The target was the iron donor protein CyaY from Myxococcia: MEEKVYRQLVDQAFARIDAAFEDADPDLAESALSQGTLTVTFNNRLRLIISPQTPVRQIWVAFRDRAWHLDHQADTGSWVDDRGQGVELYRLVEQLAHEQAGLQIRV

The starting antibody Fv, numbered sequentially along each chain, was: VH: EVQLVESGGGLVQPGGSLRLSCATSGYTVSTYGSHWMRQAPGKGLEWVAGIHDDYQIISYADSVKGRFTISVDKSKNTLYLQMNSLRAEDTAVYYCARALSINGNPFGYGLDVWGQGTLVTVSS VL: DIQMTQSPSSLSASVGDRVTITCRASQDIKKFLNWYQQKPGKAPKLLIYYASTLQSGVPSRFSGSGSGTDYTLTISSLQPEDFATYYCQQNYGLRWTFGAGTKVEIK

The two are predicted to dock like this:
């Protein structure tokens, strides 16, 4: 994958997640983009970290002591972990927002 | 000048506790990954724990999970390792180090700056 | 956890020799592999990160290569100051691991 295409796909994914939190109660969770990293801070002060990993053309996600390395799926437009566990970026964000802040969002 | 200085090592009995400090200067410790490694006498390097304080990413080796706690005091620019329930196999020189960050990557790369080490001896 | 198998455990070499040290990961680590040098009584020093990128200030006689599970550190012409122990280390996830080390000794 060309780097320019990768950057466009990452920008689209981050914009989609950021938009989902713009409509959400900011007292429960807020997203912020800084230096290419998207951070979602929940009201319990835990943070979901979403960052491009350009050398491998992935999105890397961390939450507490867990991490996921996500590959783009051109046929679905999804981002799925490279270990075959079926973890998908947008569903992971929805799940953690609900578990950590009781927030019901659609990404 | 980027610098890391460990302190707090010493002799402690099995089951005891000890807190290691890593005083950092020349950078903001909370914006980089910080890691503790150890090296038993005559043995190789072992990764112990890591933290990125701004992002609250924290991880531990299985051998220390539940007994050790890594933390950062942002106001003192200092990394800590609280070691509880110490065992003879925890005897080692403990090093702190900074993970290299390129373009603000929160996961880091190699460990580019190390402290000098502090010796922890767990002996009855 | 990802195991790192480093070989040989020790080697003897003369000044001017080409030295090769290998490291094998128990799974694909996507080039997230670093090399360190350690002299007796001193902290380790980073030589190479991301499999092949030379750290600033490290002599060009050091080089790294590899991908997937198999990685190599090469010293093209061994110098007196290169007699030390060398470690590989993976940082593909949040839980990092070192190889057991390779001691390079004077023949």
């Amino acid at each position: 994958m060309e780097e320019k295409v990768y950057r466009q796909l990452v920008d689209q994914a981050f914009a989609r997640i950021d938009a989902a939190f713009e409509d959400a109660d900011p007292d429960l969770a807020e997203s912020a983009l800084s230096q290419g990293t998207l951070t979602v801070t929940f009201n319990n002060r835990l943070r979901l970290i979403i960052s491009p990993q350009t050398p491998v053309r992935q999105i890397w996600v961390a939450f507490r002591d867990r991490a996921w390395h996500l590959d783009h799926q051109a046929d679905t437009g999804s981002w799925v972990d490279d270990r075959g566990q079926g973890v998908e970026l947008y569903r992971l964000v929805e799940q953690l927002a609900h578990e950590q802040a009781g927030l019901q969002i659609r990404v | 000048e980027v610098q890391l200085v460990e302190s707090g090592g010493g002799l402690v009995q099995p089951g005891g506790s000890l807190r290691l400090s890593c005083a950092t200067s020349g950078y903001t410790v909370s914006t980089y990954g910080s890691h503790w490694m150890r090296q038993a006498p005559g043995k190789g390097l072992e990764w112990v724990a890591g933290i990125h304080d701004d992002y609250q990413i924290i991880s531990y080796a299985d051998s220390v999970k539940g007994r050790f706690t890594i933390s950062v005091d942002k106001s003192k620019n200092t990394l800590y390792l609280q070691m509880n329930s110490l065992r003879a196999e925890d005897t080692a020189v403990y090093y702190c180090a900074r993970a290299l960050s390129i373009n603000g990557n929160p996961f880091g790369y190699g460990l580019d700056v190390w402290g000098q080490g502090t010796l922890v001896t767990v002996s009855s | 956890d990802i195991q790192m198998t480093q070989s040989p455990s020790s080697l003897s070499a003369s000044v001017g020799d080409r030295v090769t040290i290998t490291c094998r990961a128990s799974q694909d680590i996507k080039k997230f592999l670093n090399w360190y040098q350690q002299k007796p009584g001193k902290a380790p020093k980073l030589l190479i990160y991301y499999a092949s990128t030379l750290q600033s200030g490290v002599p060009s006689r050091f080089s790294g290569s590899g991908s997937g599970t198999d990685y190599t550190l090469t010293i093209s012409s061994l110098q007196p100051e290169d007699f030390a122990t060398y470690y590989c280390q993976q940082n593909y996830g949040l839980r990092w691991t070192f190889g057991a080390g390779t001691k390079v000794e004077i023949k």

Every structure and outcome described here was predicted by computation, and none was measured in an experiment.

The first design made the replacement VL Tyr92→Gln in CDR-L3. The tyrosine lay against target Trp60 and His69 and hydrogen-bonded to His69 and Asp82. When the binder carried glutamine, its predicted affinity fell sharply, so the starting sequence remained the incumbent, the best design so far. The variant could not be placed on the target with confidence. Glutamine can form hydrogen bonds too, which suggested that the ring's surface or reach was what it lacked.

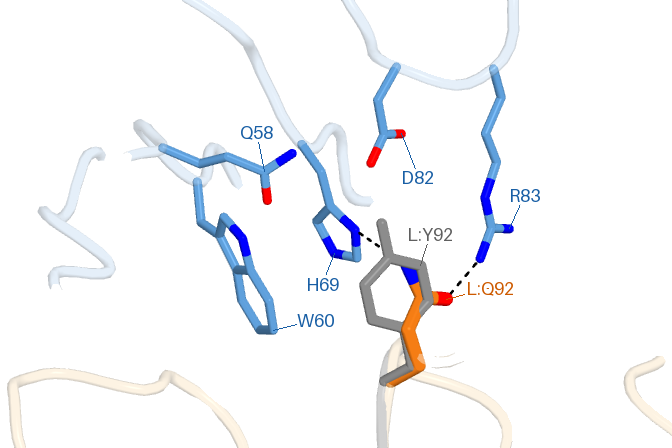
VL Tyr92→Gln, with the old side chain in gray, the new in orange, and target Gln58, Trp60, His69, Asp82 and Arg83 in blue. Only one of the repeated predictions is pictured each time, with dashes for its possible hydrogen bonds; the text goes by what most predictions agree on, which may be fewer bonds.

VL Lys30→Phe changed a CDR-L1 lysine that only grazed target Val56 and Asp82. Incorporating it greatly reduced predicted affinity, and it was dropped. No reliable binding geometry emerged. Such light contacts hardly explained the loss, although the positive charge may have complemented the acidic Asp82.

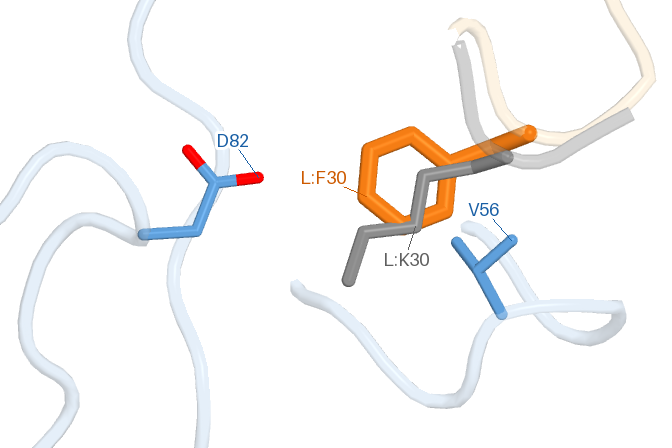
VL Lys30→Phe beside target Val56 and Asp82.

VH Pro106→Asp altered a CDR-H3 proline resting on target Ile49 and Ser51. Modelled engagement of the target waned severely, and the incumbent stood. The variant's placement was uncertain. Aspartate plausibly loosened a loop that proline had restrained, while bringing a charge up to a nonpolar isoleucine.

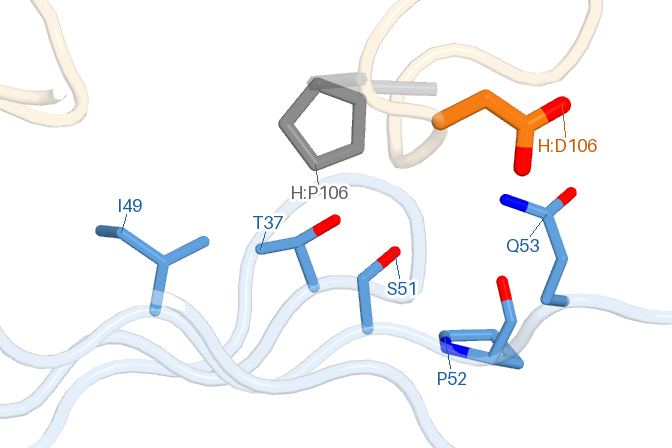
VH Pro106→Asp, overlaid on the earlier design's pose, with target Thr37, Ile49, Ser51, Pro52 and Gln53.

VL Phe32→Leu exchanged the CDR-L1 ring that contacted target Val56 and Trp60. This left the binder holding the target less tightly in the prediction, so phenylalanine stayed. There was no dependable pose to inspect, but since leucine is also hydrophobic, the ring's size or flat shape probably mattered.

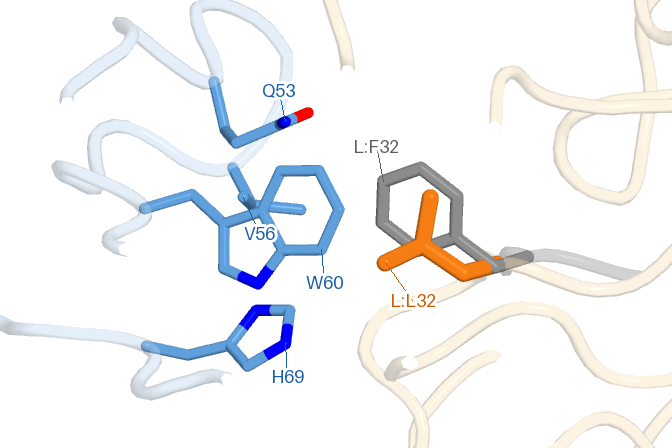
VL Phe32→Leu among target Gln53, Val56, Trp60 and His69.

VH Ile57→Met changed a CDR-H2 residue nestled against target Ile49 and Ala62. According to the prediction, it made the binder worse at holding the target, and it was set aside. Its new contacts could not be assigned reliably. A branched, relatively rigid isoleucine may have fitted this nonpolar patch better than a longer, flexible methionine.

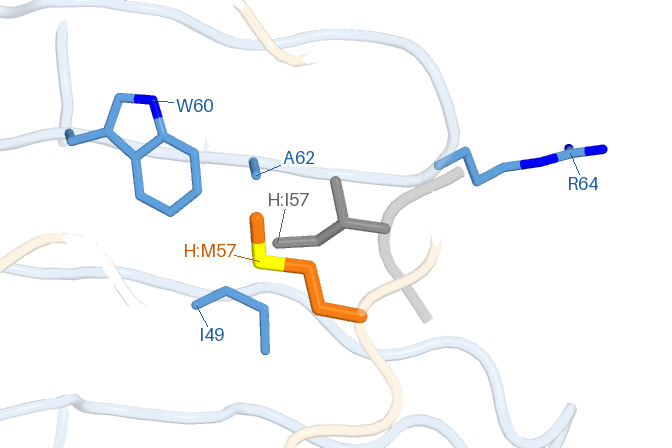
VH Ile57→Met with target Ile49, Trp60, Ala62 and Arg64.

Next came VH Tyr55→Phe in CDR-H2, where the tyrosine leaned on target Thr37 and Ile49. It hurt predicted binding and was not kept. Phenylalanine still met Ile49 but lost Thr37. The two side chains differ only by a hydroxyl, so that group apparently helped, perhaps by extending the contact toward the polar threonine.

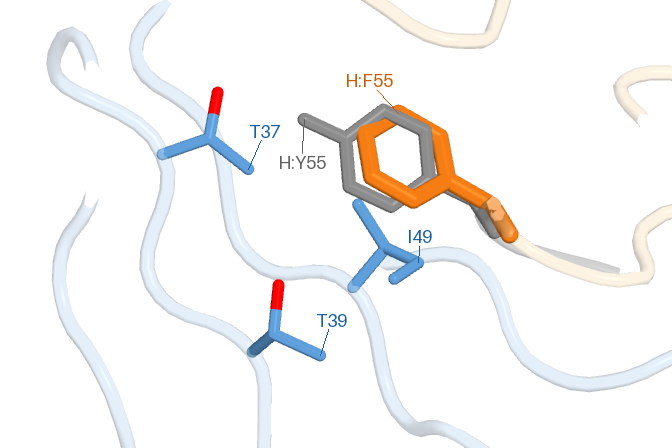
VH Tyr55→Phe near target Thr37, Thr39 and Ile49.

VH Phe107→Gln replaced a CDR-H3 ring that sat against target Trp60 and Ala62. With this replacement the binder's predicted affinity rose, and the design became the incumbent. Glutamine stayed against Trp60 and hydrogen-bonded to both it and target Gln53.

Its neighbours shifted as well. VH Ile57 and VH Pro106 gained contact with Trp60, VL Tyr92 traded Trp60 for target Arg83, and VL Phe32 lost its packing against Trp60 and target Val56. The likely lesson was that a seemingly hydrophobic site offered polar partners that a phenyl ring could not use, though the repacking may also have contributed.

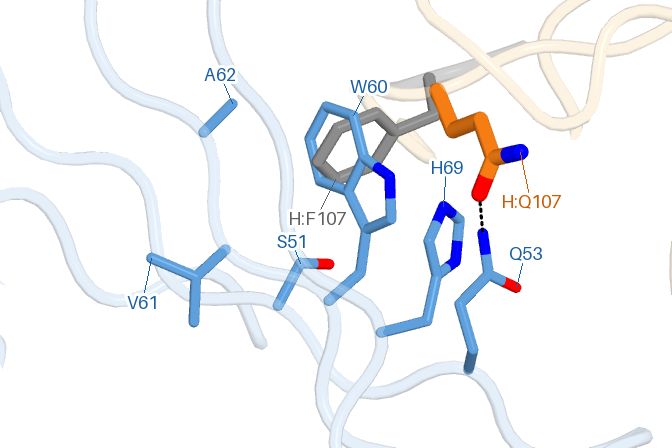
VH Phe107→Gln with target Ser51, Gln53, Trp60, Val61, Ala62 and His69.

VH Ile58→Tyr altered a CDR-H2 residue whose backbone hydrogen-bonded to the backbone of target Arg64. Incorporating tyrosine boosted computed affinity, and it joined VH Gln107 in the incumbent. The backbone bond survived, while the tyrosine added a hydrogen bond to Arg64 and lay against both Arg64 and target Asp65. The gain probably came from putting a side chain to work where only the main chain had been engaged.

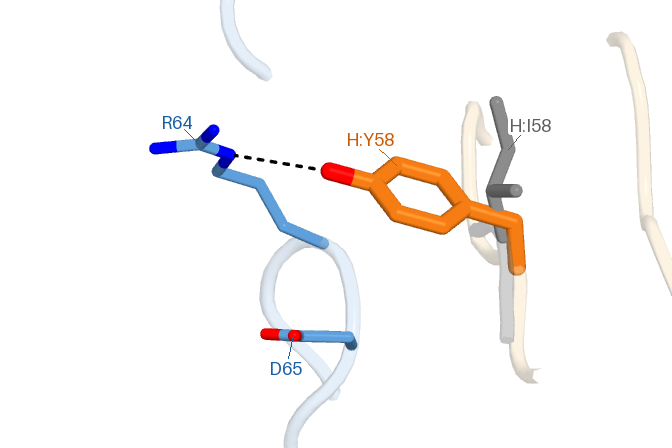
VH Ile58→Tyr beside target Arg64 and Asp65.

VH Gly104→Asn gave a side chain to a CDR-H3 position that just brushed target Thr37. Predicted engagement persisted essentially unchanged, so the incumbent kept glycine. Asparagine contacted target Gln35, while VH Gln56 gained a hydrogen bond to the backbone of target Arg45 and contact with target Arg47. The added contacts brought no clear benefit, possibly because losing glycine's flexibility offset them.

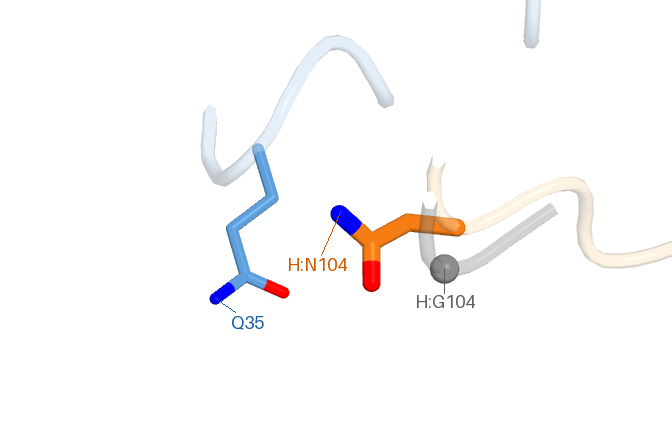
VH Gly104→Asn beside target Gln35.

VL Gly93→Asp changed a CDR-L3 glycine that had no consistent contact with the target. It left the binder predicted to bind more tightly, and it was carried forward with VH Gln107 and VH Tyr58. The aspartate itself only skimmed target His69, but VH Gln56 now hydrogen-bonded to the backbones of target Arg45 and Arg47. The local contact did not explain the gain. Aspartate may have steadied the loop or complemented the charge of nearby target Arg83.

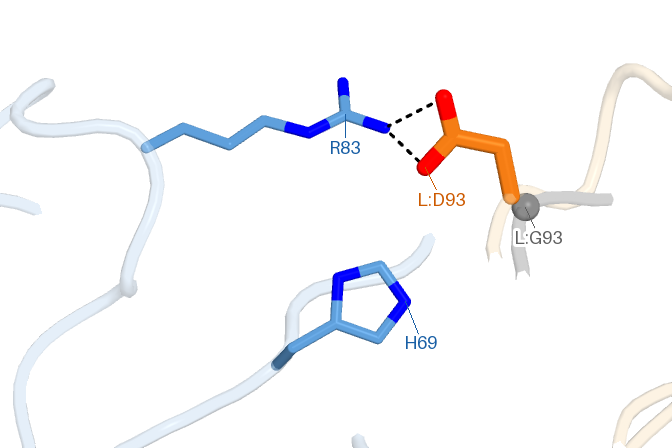
VL Gly93→Asp near target His69 and Arg83.

VH Tyr58→Ile restored the starting residue, removing the side chain that bonded to target Arg64 and covered Arg64 and Asp65. By the prediction, this made the binder worse at holding the target, and tyrosine was retained. Only the backbone bond to Arg64 remained, supporting the view that the tyrosine's own contacts still counted with VL Asp93 present.

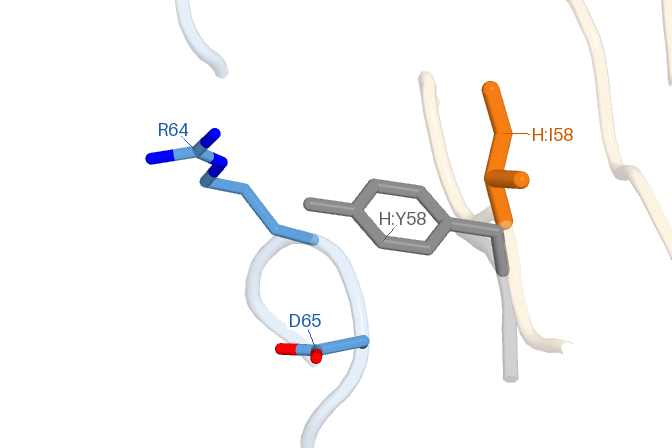
VH Tyr58→Ile beside target Arg64 and Asp65.

The next replacement was VL Lys30→Ile, at a lysine that by now rested against target Val56 and Gln58. It badly hurt modelled binding and was discarded. No trustworthy pose was obtained. Aromatic and aliphatic replacements had both fared poorly here, suggesting a need for lysine's charge or its long, flexible shape.

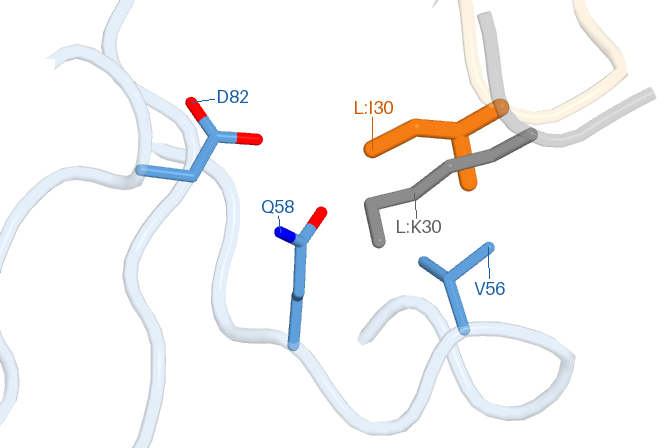
VL Lys30→Ile with target Val56, Gln58 and Asp82.

VH Asp54→Trp enlarged a CDR-H2 residue that hydrogen-bonded through its backbone to target Arg47. When the binder carried tryptophan, its expected affinity fell, leaving the incumbent in place. The backbone bond persisted and the ring gained no contact, so the contacts alone gave no explanation. A longer-range attraction between aspartate and arginine may have been lost.

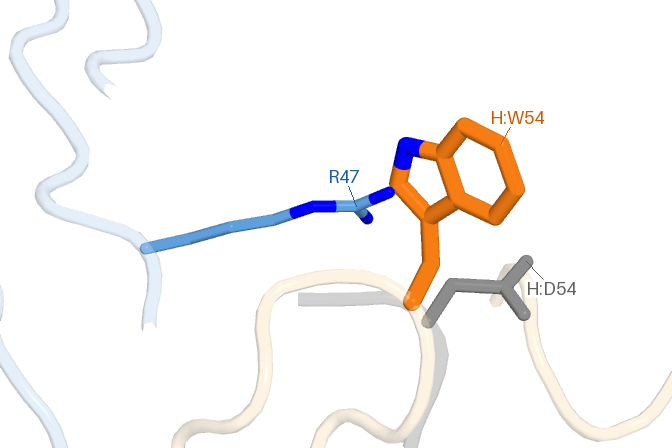
VH Asp54→Trp beside target Arg47.

VL Tyr92→His changed a residue that now lay against target His69, bonded to it through the VL backbone, and hydrogen-bonded to target Asp82. Incorporating histidine reduced predicted affinity, and tyrosine stayed. Histidine preserved the His69 contacts but bonded to target Arg83 in place of Asp82, and VH Gln56 lost its bonds to the target backbone. Together with the glutamine result, this pointed to the value of a ring with a hydroxyl able to reach Asp82.

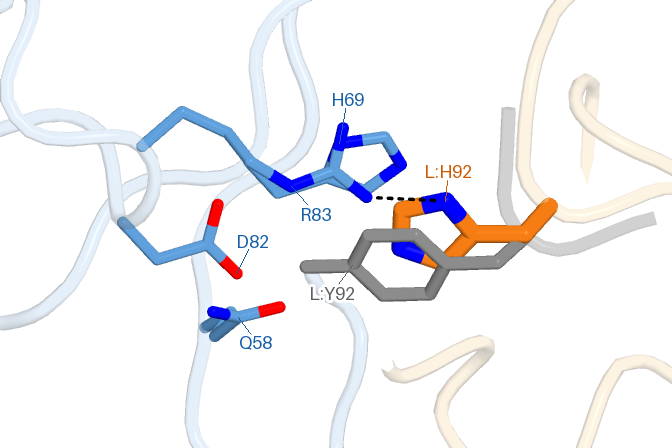
VL Tyr92→His among target Gln58, His69, Asp82 and Arg83.

VL Leu94→Ser shortened a CDR-L3 side chain that stretched across target Asp65, Arg66 and Ala67. Computed engagement waned steeply, and the incumbent was unchanged. Serine managed only a glancing contact with Ala67. VH Gln56 again lost its bonds, and VH Ile57 came away from target Trp60. Leucine's nonpolar bulk therefore seemed to help seat CDR-H2 as well as its own loop.

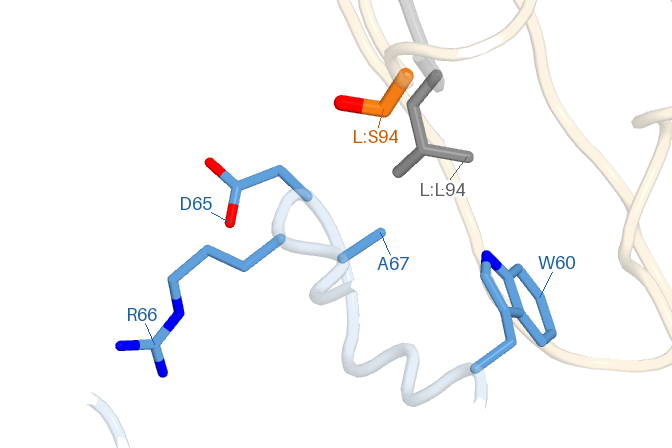
VL Leu94→Ser with target Trp60, Asp65, Arg66 and Ala67.

VH Asp54→Tyr returned to the aspartate whose backbone bonded to target Arg47. It left the binder expected to bind less tightly and was not adopted. The bond was again preserved, and VH Gln107 regained a hydrogen bond to target Trp60 that the incumbent lacked. As with tryptophan, the contacts did not account for the decline, which left lost charge or added bulk as plausible causes.

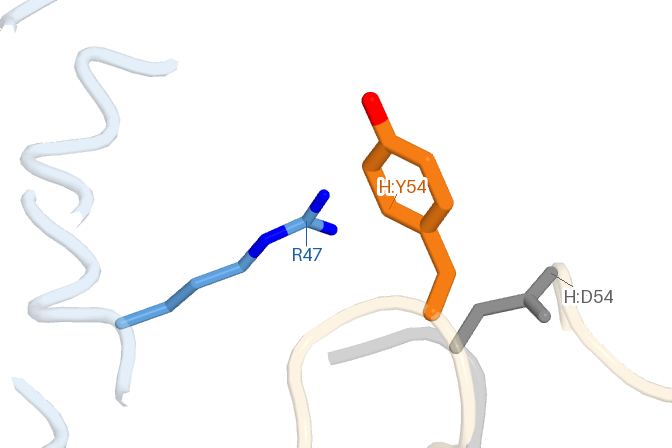
VH Asp54→Tyr beside target Arg47.

VH Tyr58→Lys replaced the tyrosine that hydrogen-bonded to target Arg64 and lay along Arg64 and Asp65. According to the prediction, the binder became worse at holding the target, so the incumbent stood. Lysine kept only the backbone bond and formed no salt bridge to Asp65, although VH Gln107 again bonded to target Trp60. Like isoleucine, lysine apparently could not supply the tyrosine's flat surface and hydroxyl.

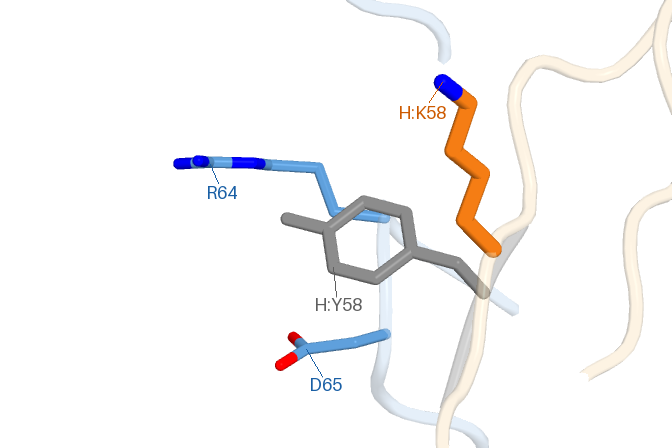
VH Tyr58→Lys beside target Arg64 and Asp65.

The best design overall combined VH Phe107→Gln, VH Ile58→Tyr and VL Gly93→Asp, and was predicted to bind far better than the start: VH: EVQLVESGGGLVQPGGSLRLSCATSGYTVSTYGSHWMRQAPGKGLEWVAGIHDDYQIYSYADSVKGRFTISVDKSKNTLYLQMNSLRAEDTAVYYCARALSINGNPQGYGLDVWGQGTLVTVSS VL: DIQMTQSPSSLSASVGDRVTITCRASQDIKKFLNWYQQKPGKAPKLLIYYASTLQSGVPSRFSGSGSGTDYTLTISSLQPEDFATYYCQQNYDLRWTFGAGTKVEIK

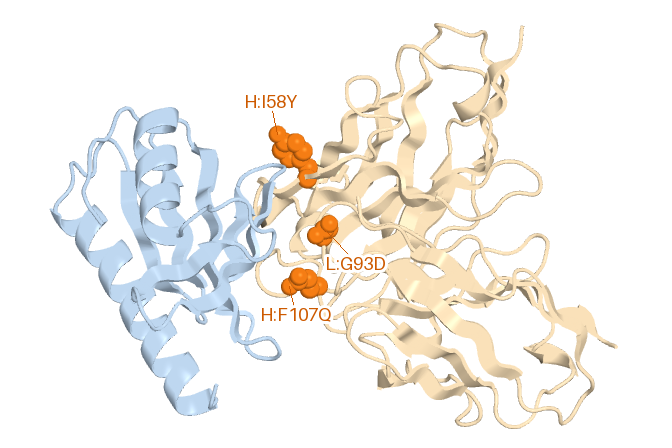
The final complex, with the target in pale blue, the binder in pale orange and the side chains that differ from the start as orange spheres.

Against this target, the predictions favored nonpolar packing combined with well-placed polar groups. In the final model, VH Ile57, Asn105 and Pro106 gathered on target Trp60, while VH Gln107, preferred to phenylalanine, hydrogen-bonded to target Gln53 and His69. The target stretch from Arg64 to Ala67 was best served by tyrosine at VH 58 and a bulky leucine at VL 94. Tyrosine was also favored at VL 92, facing target His69 and Asp82, and at VH 55, over target Ile49, as was phenylalanine at VL 32, beside target Val56. Charged residues were preferred at VL 30 (lysine) and at VL 93 and VH 54 (aspartate), for less certain reasons.

The predictions argued most strongly against hydrophobic residues at VL 30, aspartate at VH 106, glutamine at VL 92 and serine at VL 94. They also disfavored large aromatics at VH 54, and even conservative replacements at VH 55, VH 57 and VL 32.